Client: The target is a type II toxin-antitoxin system RelE/ParE family toxin from Pseudomonadota: MKIVYLESAGDDLLWMRQYYESVFPEGRSRAQKQFHAVENLLLANPFIGHETHRKSVREFSIPKTPFSFIYRVWPERIEVLRVWDERQNRSILDD

The starting minibinder is: QKRVLRFVFFALILPFFLDDESANSEEVRKLVREIEKQAIIVDRKRENGEDADDEKKKLIRLLRRLAKLDPSASNMVDSLISYALN

In silico complex, binder last:
């Protein structure tokens, strides 16, 4: 089992980096640890995230951050579709 | 041009995925900078319609070396390698 970040998550990941470099640098170390911990949690319990309105797409919030994994589960991999800043308008997720 | 992924975007987030010890390692920091530079070369060639096979192979070698130095980055490294192979 492995995690793969899809092309669709690229801008989300860049925003997350910029957020912790420019907006909230004091939170960077904790966010890195939480992000890594959630990756390991998803690998151990792929279905722990709640289901969304999109078929087979699940969501799991990263604790102590405004970000969530939006992901799908396959037999041998987890595909991360988005790393979504929950403070944004969720209608954008449908793009 | 709408959803053209650039390798440099993923290279720029690699430091976020490093563990604290690796992030402070000069060897690892130099490797991440080399990965970023190589990602830019690949992106530029793809934008120009040039063949980038040799440049992609070098990028993949650098990424694999990073994953050996810091297994915490392996998931992101695997994603970049998968994208480069497509």
């Amino acid at each position: 089992m492995k995690i793969v970040y899809l092309e669709s998550a690229g801008d989300d990941l860049l925003w997350m980096r910029q957020y912790y470099e420019s907006v909230f640098p004091e939170g960077r170390s904790r966010a890195q640890k939480q992000f890594h911990a959630v990756e390991n949690l998803l690998l151990a319990n792929p279905f722990i995230g709640h289901e969304t309105h999109r078929k087979s797409v699940r969501e799991f919030s990263i604790p102590k951050t405004p970000f969530s994994f939006i992901y799908r589960v396959w037999p041998e991999r987890i595909e991360v579709l988005r790393v979504w800043d929950e403070r944004q308008n969720r209608s954008i997720l449908d793009d | 041009q709408k959803r053209v992924l650039r390798f440099v975007f993923f290279a720029l987030i690699l430091p976020f995925f490093l563990d604290d010890e690796s992030a402070n390692s000069e060897e690892v920091r130099k490797l991440v900078r080399e990965i970023e530079k190589q990602a830019i070369i690949v992106d530029r060639k793809r934008e120009n319609g040039e063949d980038a096979d040799d440049e992609k192979k070098k990028l993949i070698r650098l990424l694999r070396r990073l994953a050996k130095l810091d297994p915490s980055a392996s998931n992101m490294v695997d994603s970049l390698i998968s994208y480069a192979l497509n």

Where is the site?

Consultant: It covers a mostly helical surface of the target from E7 to L43, plus the strand I3 to Y5 and loop residue L6. Every structure and effect I describe is computed, not measured.

Client: What do F16Q, D20H and M76L do, in binder helices 1, 2 and 5?

Consultant: Together they are predicted to diminish binding. Neither the start nor the mutant docks reliably, so contacts cannot explain it. The start remains the parent, the design each mutant is built on and compared with.

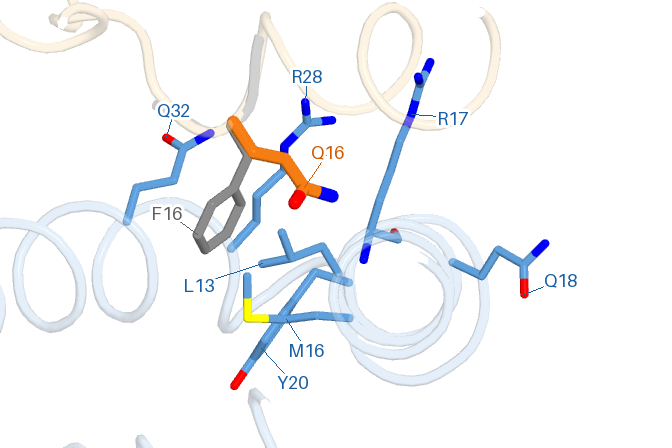
F16Q near target M16, R17 and Y20, with the old side chain gray, the new one orange and target residues blue. Only one of the repeated predictions is pictured each time, with dashes for its possible hydrogen bonds; the description keeps to bonds found in a majority of the models.

Client: And I13F and F17H in helix 1, with M76Y?

Consultant: This set is expected to hurt and is dropped. It changes the size or polarity of three hydrophobic side chains, but the placement is still too uncertain to say which matters.

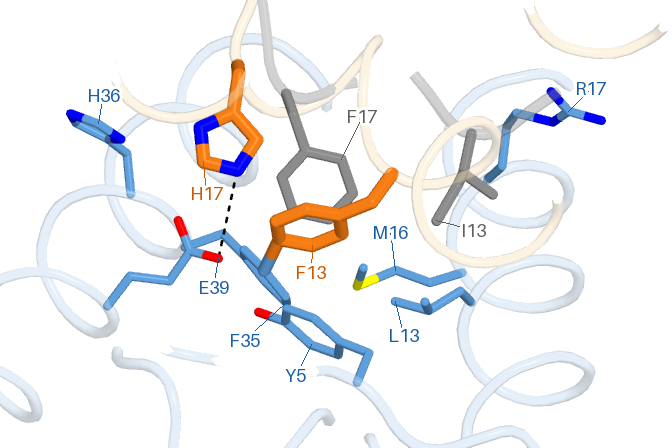
I13F and F17H near target L13, F35 and H36.

Client: What about Y83M in helix 5?

Consultant: It is predicted to boost binding and becomes the parent. The binder now adopts a credible pose, yet M83 makes no consistent contact with the target. Exchanging a ring for a flexible chain may act indirectly.

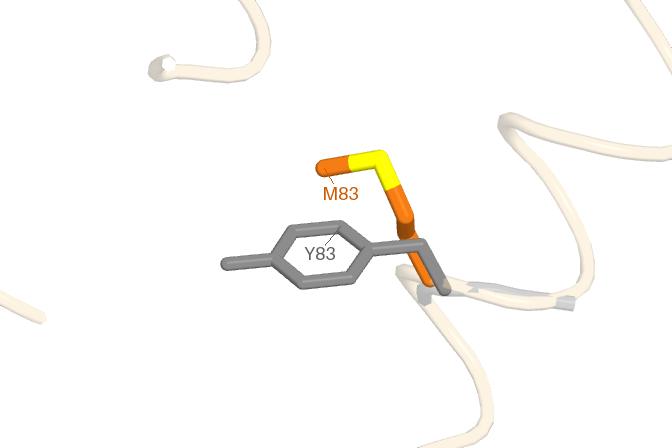
Y83M, with the old binder laid onto the new pose and no target residue close enough to draw.

Client: K2N, in the opening loop?

Consultant: That is expected to help, and it is carried forward. Lysine rests against target L6, whereas the shorter, neutral asparagine only grazes it, so contacts do not explain the gain.

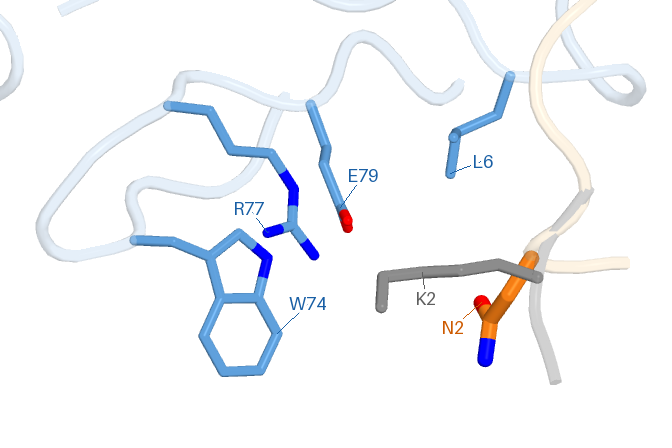
K2N with target L6, W74, R77 and E79.

Client: L12N in helix 1?

Consultant: A large drop in binding is predicted. The backbone hydrogen bond to target R17 survives, but polar asparagine loses leucine's contact with target L14. Binder F16 and L18 also lose backbone bonds to target Q32. The leucine may help seat this whole stretch, and the parent keeps it.

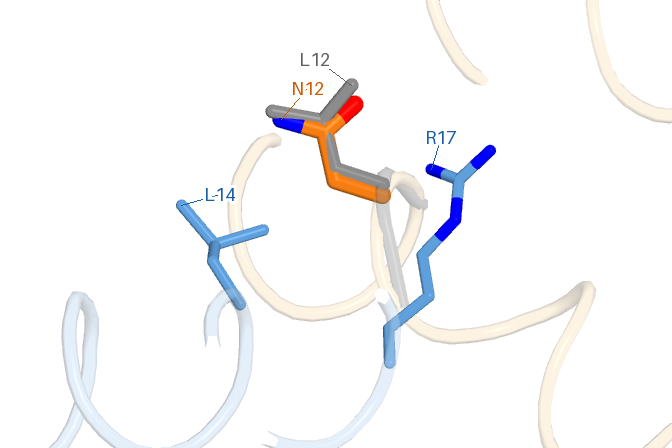
L12N beside target L14 and R17.

Client: F10L and L12F, with A23N in helix 2?

Consultant: These are expected to hurt badly and are discarded. Binder F10 lies against target Y5, while its replacement only brushes target L13. Positions 12 and 23 keep their contacts, but the same two bonds to target Q32 go. No single replacement can be blamed.

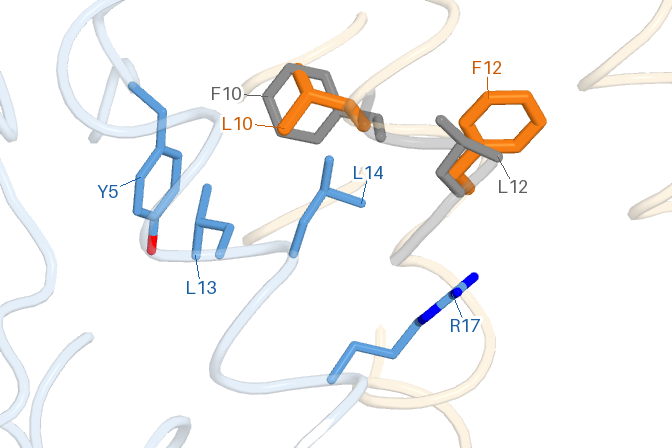
L12F and F10L with target Y5, L13, L14 and R17.

Client: P15W in helix 1, plus L18H in the following loop?

Consultant: The pair is predicted to diminish binding sharply, so the parent stands. Both original residues hydrogen-bond through their backbones to target R28, and L18 also to target Q32. With two bulky rings introduced, the binder has no dependable placement.

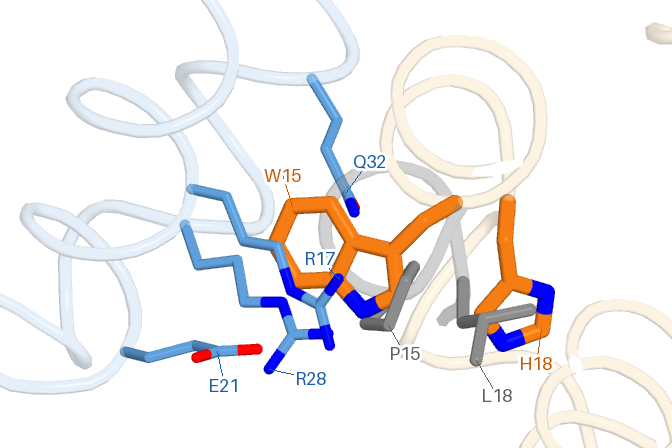
P15W and L18H near target R17, R28 and Q32.

Client: R3K in the opening loop, L18Q, and S72I in helix 5?

Consultant: Expect this to hurt greatly; it is not kept. In the parent, R3 bonds backbone to backbone with target E7, and S72 skims target Q32 and H36. The mutant's docking is uncertain, leaving the three effects inseparable.

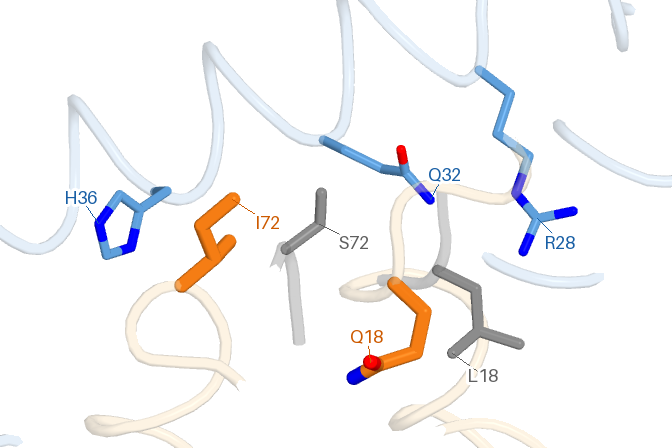
L18Q and S72I near target R28, Q32 and H36.

Client: P15A by itself?

Consultant: It is predicted to diminish binding severely, and proline stays. The pose with a backbone bond to target R28 gives way to an unreliable one. Alanine could form that bond too, so I infer that proline's ring shapes the backbone to present it.

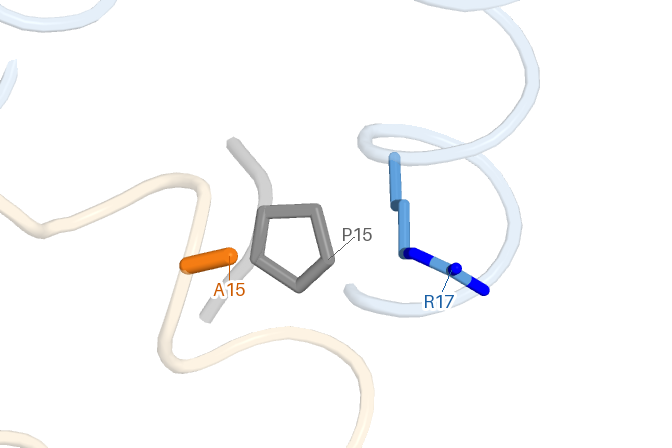
P15A near target R17.

Client: R3M and L12Y, with N86Q at the binder's tail?

Consultant: They are expected to hurt substantially and are set aside. Position 3 loses its bond to target E7, and position 86 its faint contact with target K2. Tyrosine leans on target R17, giving up leucine's bond there and its contact with target L14. The binder shifts, with M76 and S79 meeting target Y5 in place of L5.

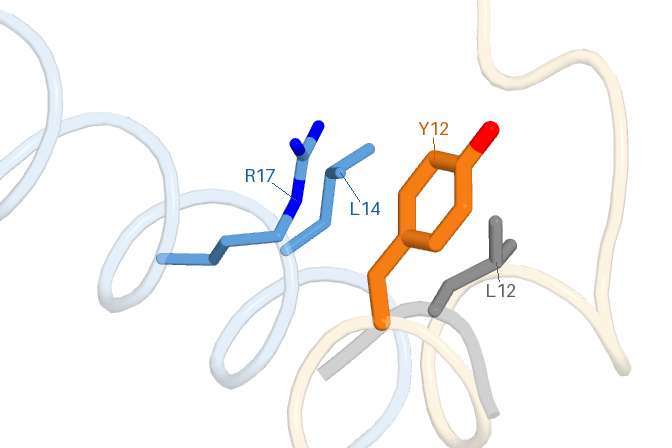
L12Y beside target L14 and R17.

Client: L5F in helix 1?

Consultant: The prediction is greatly diminished binding, so L5 remains. Leucine bonds backbone to backbone with target Y5 and nestles against target Y5, L6, E7 and G10. Phenylalanine reaches only E7, and the pose moves. The ring may be too bulky for this arrangement.

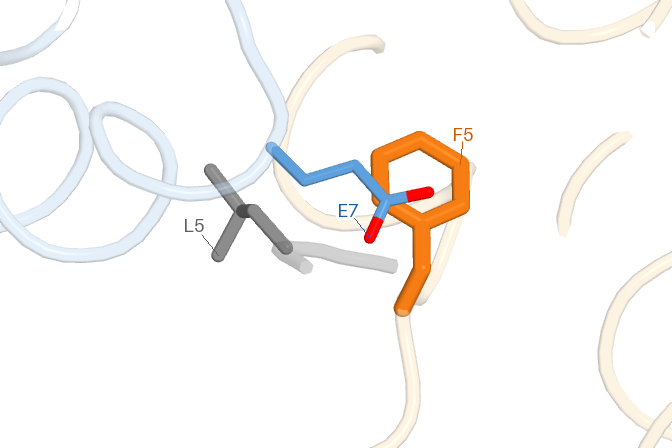
L5F near target E7, with the old binder laid onto the new pose.

Client: Q1H, N2V and F17N?

Consultant: This combination is expected to hurt a great deal and is not adopted. The first two positions only graze the target, but F17 covers target F35 and H36 and makes a backbone bond to target Q32. No trustworthy pose remains. Polar asparagine plausibly suits that aromatic patch poorly, though its effect is not isolated.

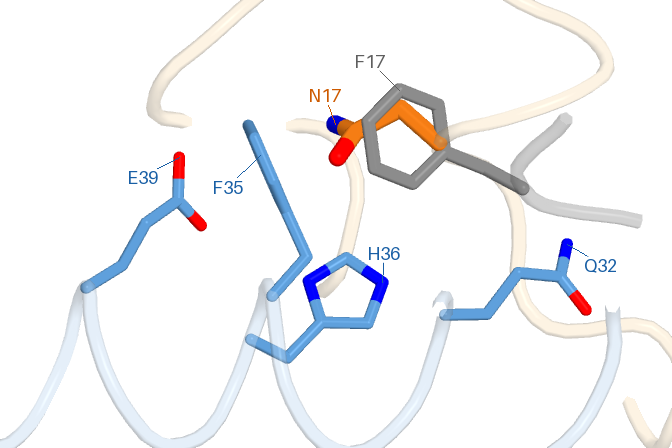
F17N near target Q32, F35 and H36.

Client: R6Y and F17S in helix 1, with N75Y in helix 5?

Consultant: Binding is predicted to diminish steeply, leaving the parent unchanged. Tyrosine cannot reproduce the salt bridge from R6 to target E7, serine removes the ring against target F35, and N75 becomes bulkier beside target H36. Any could contribute to the loss of reliable docking.

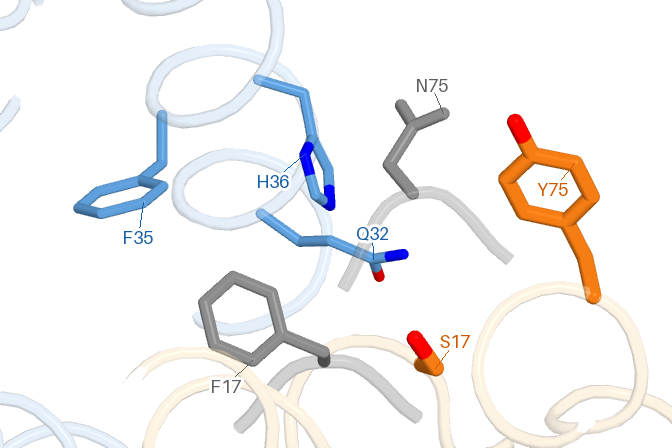
F17S and N75Y near target Q32, F35 and H36.

Client: R3S alone?

Consultant: It is expected to hurt considerably, so arginine is retained. The backbone bond to target E7 fades to a glancing contact, and binder F17 loses its bond to target Q32. Arginine's charge may favor this acidic neighborhood, but no salt bridge from R3 supports that idea.

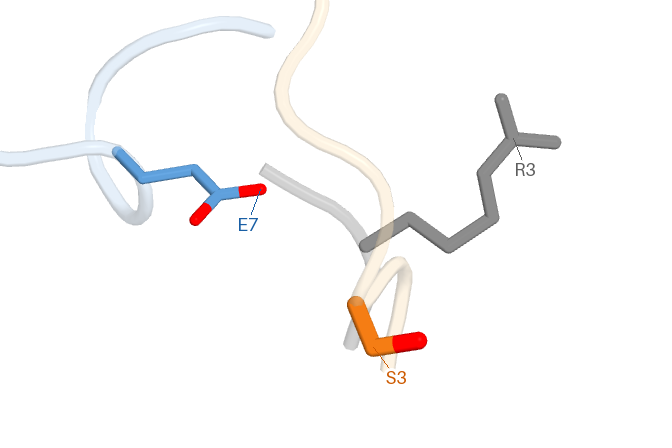
R3S near target E7, with the old binder laid onto the new pose.

Client: F16Y in helix 1?

Consultant: That is predicted to diminish binding drastically, and F16 stays. Phenylalanine sits among target M16, R17, Y20, R28, A31, Q32 and F35, with backbone bonds to R28 and Q32. Tyrosine leaves the binder without a settled pose. The pocket probably lacks room or a partner for the added hydroxyl.

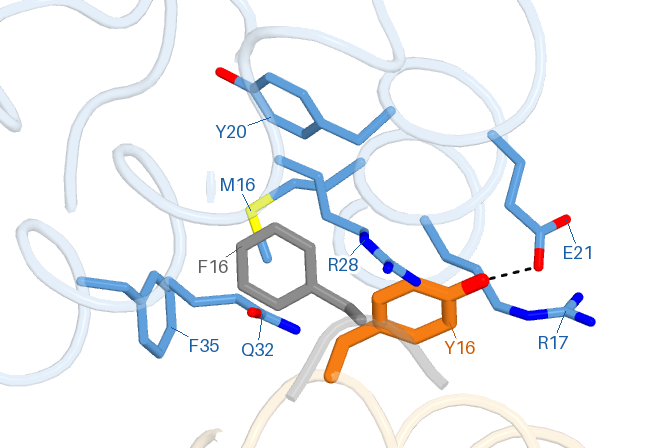
F16Y among target M16, R17, Y20, R28, Q32 and F35.

Client: V8L and F17L in helix 1, with A23R?

Consultant: The trio is expected to help and forms the new parent. Position 8 stays clear of the target. L17 keeps the bond to target Q32 and hydrophobic contact with target F35, but leaves target H36. R23 lies along target R28, which alanine scarcely reaches, despite their like charges.

Binder F9 gains target D11, and F10 gains target E7 and G10, while R3 and L5 lose their backbone bonds. Those bonds thus appear dispensable here, but no one replacement earns the credit.

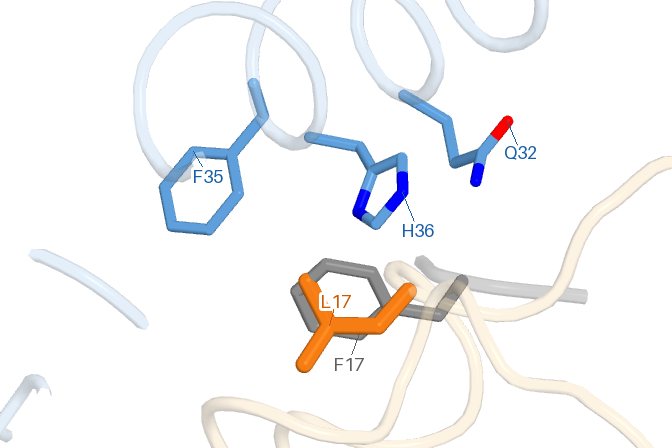
F17L beside target Q32, F35 and H36.

Client: S72L in helix 5?

Consultant: A much diminished binding strength is predicted, so serine stays. Both residues touch target H36 and bond to it through the backbone. Elsewhere, binder R6 gains a salt bridge to target E7, but F16 loses contact with target R17 and L18 its bond to target R28. The larger side chain may nudge that segment out of place.

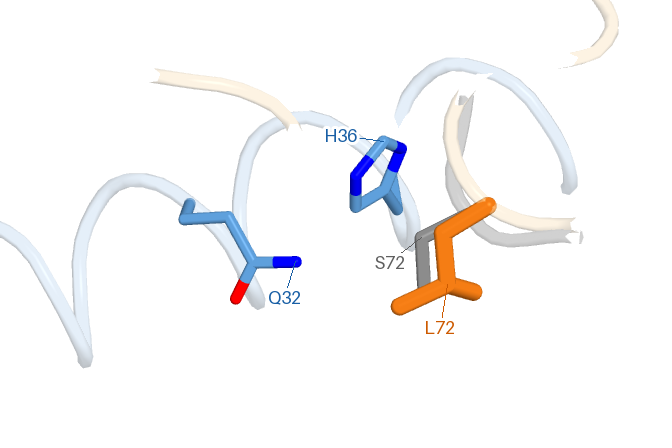
S72L beside target Q32 and H36.

Client: Q1S at the N-terminus, with F9I in helix 1?

Consultant: They are predicted to boost binding, and both join the parent. Position 1 has no lasting target contact either way. Isoleucine keeps phenylalanine's contacts with target G10 and L14 while leaving charged D11. Binder R6 forms a salt bridge with target E7 and L17 a backbone bond to target H36, though L18 loses its bond to target R28. A smaller hydrophobic residue may seat the helix better, but the two replacements are not separated.

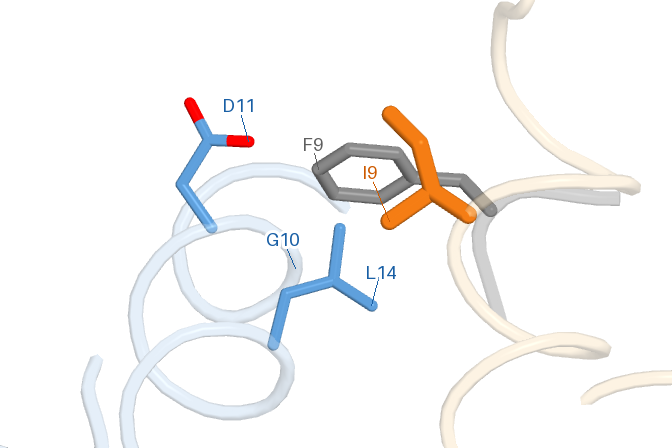
F9I beside target G10, D11 and L14.

Client: L18M, in the loop after helix 1?

Consultant: It is expected to hurt and is left out. Leucine only brushes target R28 and Q32, and methionine gains a backbone bond to R28. However, binder D20 loses its salt bridge to target K33, F16 its contact with target Q32, and S72 its side-by-side contact with target H36. These losses seem to outweigh the bond.

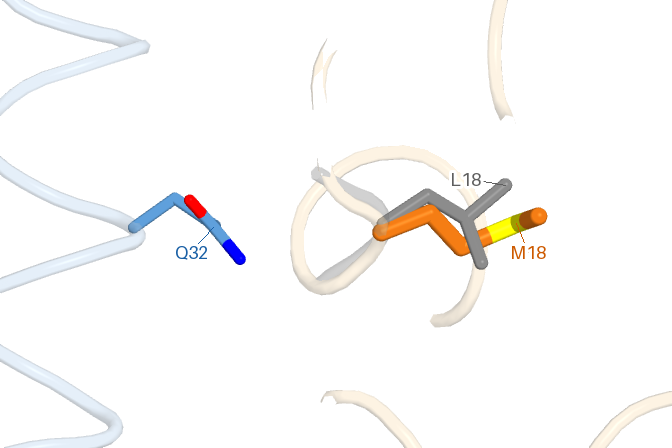
L18M near target Q32.

Client: Which design comes out best?

Consultant: The one carrying Q1S, K2N, V8L, F9I, F17L, A23R and Y83M. It has a confidently modelled interface and is predicted to bind far better than the start.

Its sequence is: SNRVLRFLIFALILPFLLDDESRNSEEVRKLVREIEKQAIIVDRKRENGEDADDEKKKLIRLLRRLAKLDPSASNMVDSLISMALN

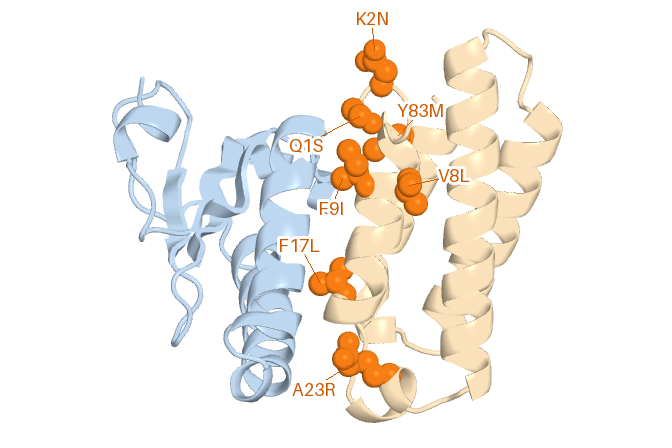
The final complex, with the target pale blue, the binder pale orange and side chains that differ from the start as orange spheres.

Client: What does this target want from a binder?

Consultant: The predictions favor a hydrophobic face on helix 1. Binder F16 fills the pocket around target M16, Y20 and F35, L17 meets target F35 and H36, and I9, F10 and I13 cover the patch around target G10, L13 and L14. Leucine at 12 and proline at 15 appear to support this face.

Polar contacts surround it. Binder R6 pairs with target E7, and acidic D20 with target R28 and K33. From helix 5, small S72 meets target H36, N75 hydrogen-bonds to target E39, and M76 and S79 lie against target Y5.

The predictions argue against a hydroxyl on the ring at 16, alanine at 15, asparagine at 12, serine at 3, and extra bulk at 5 or 72. They also disfavor methionine at 18, where one new hydrogen bond comes with several lost contacts nearby.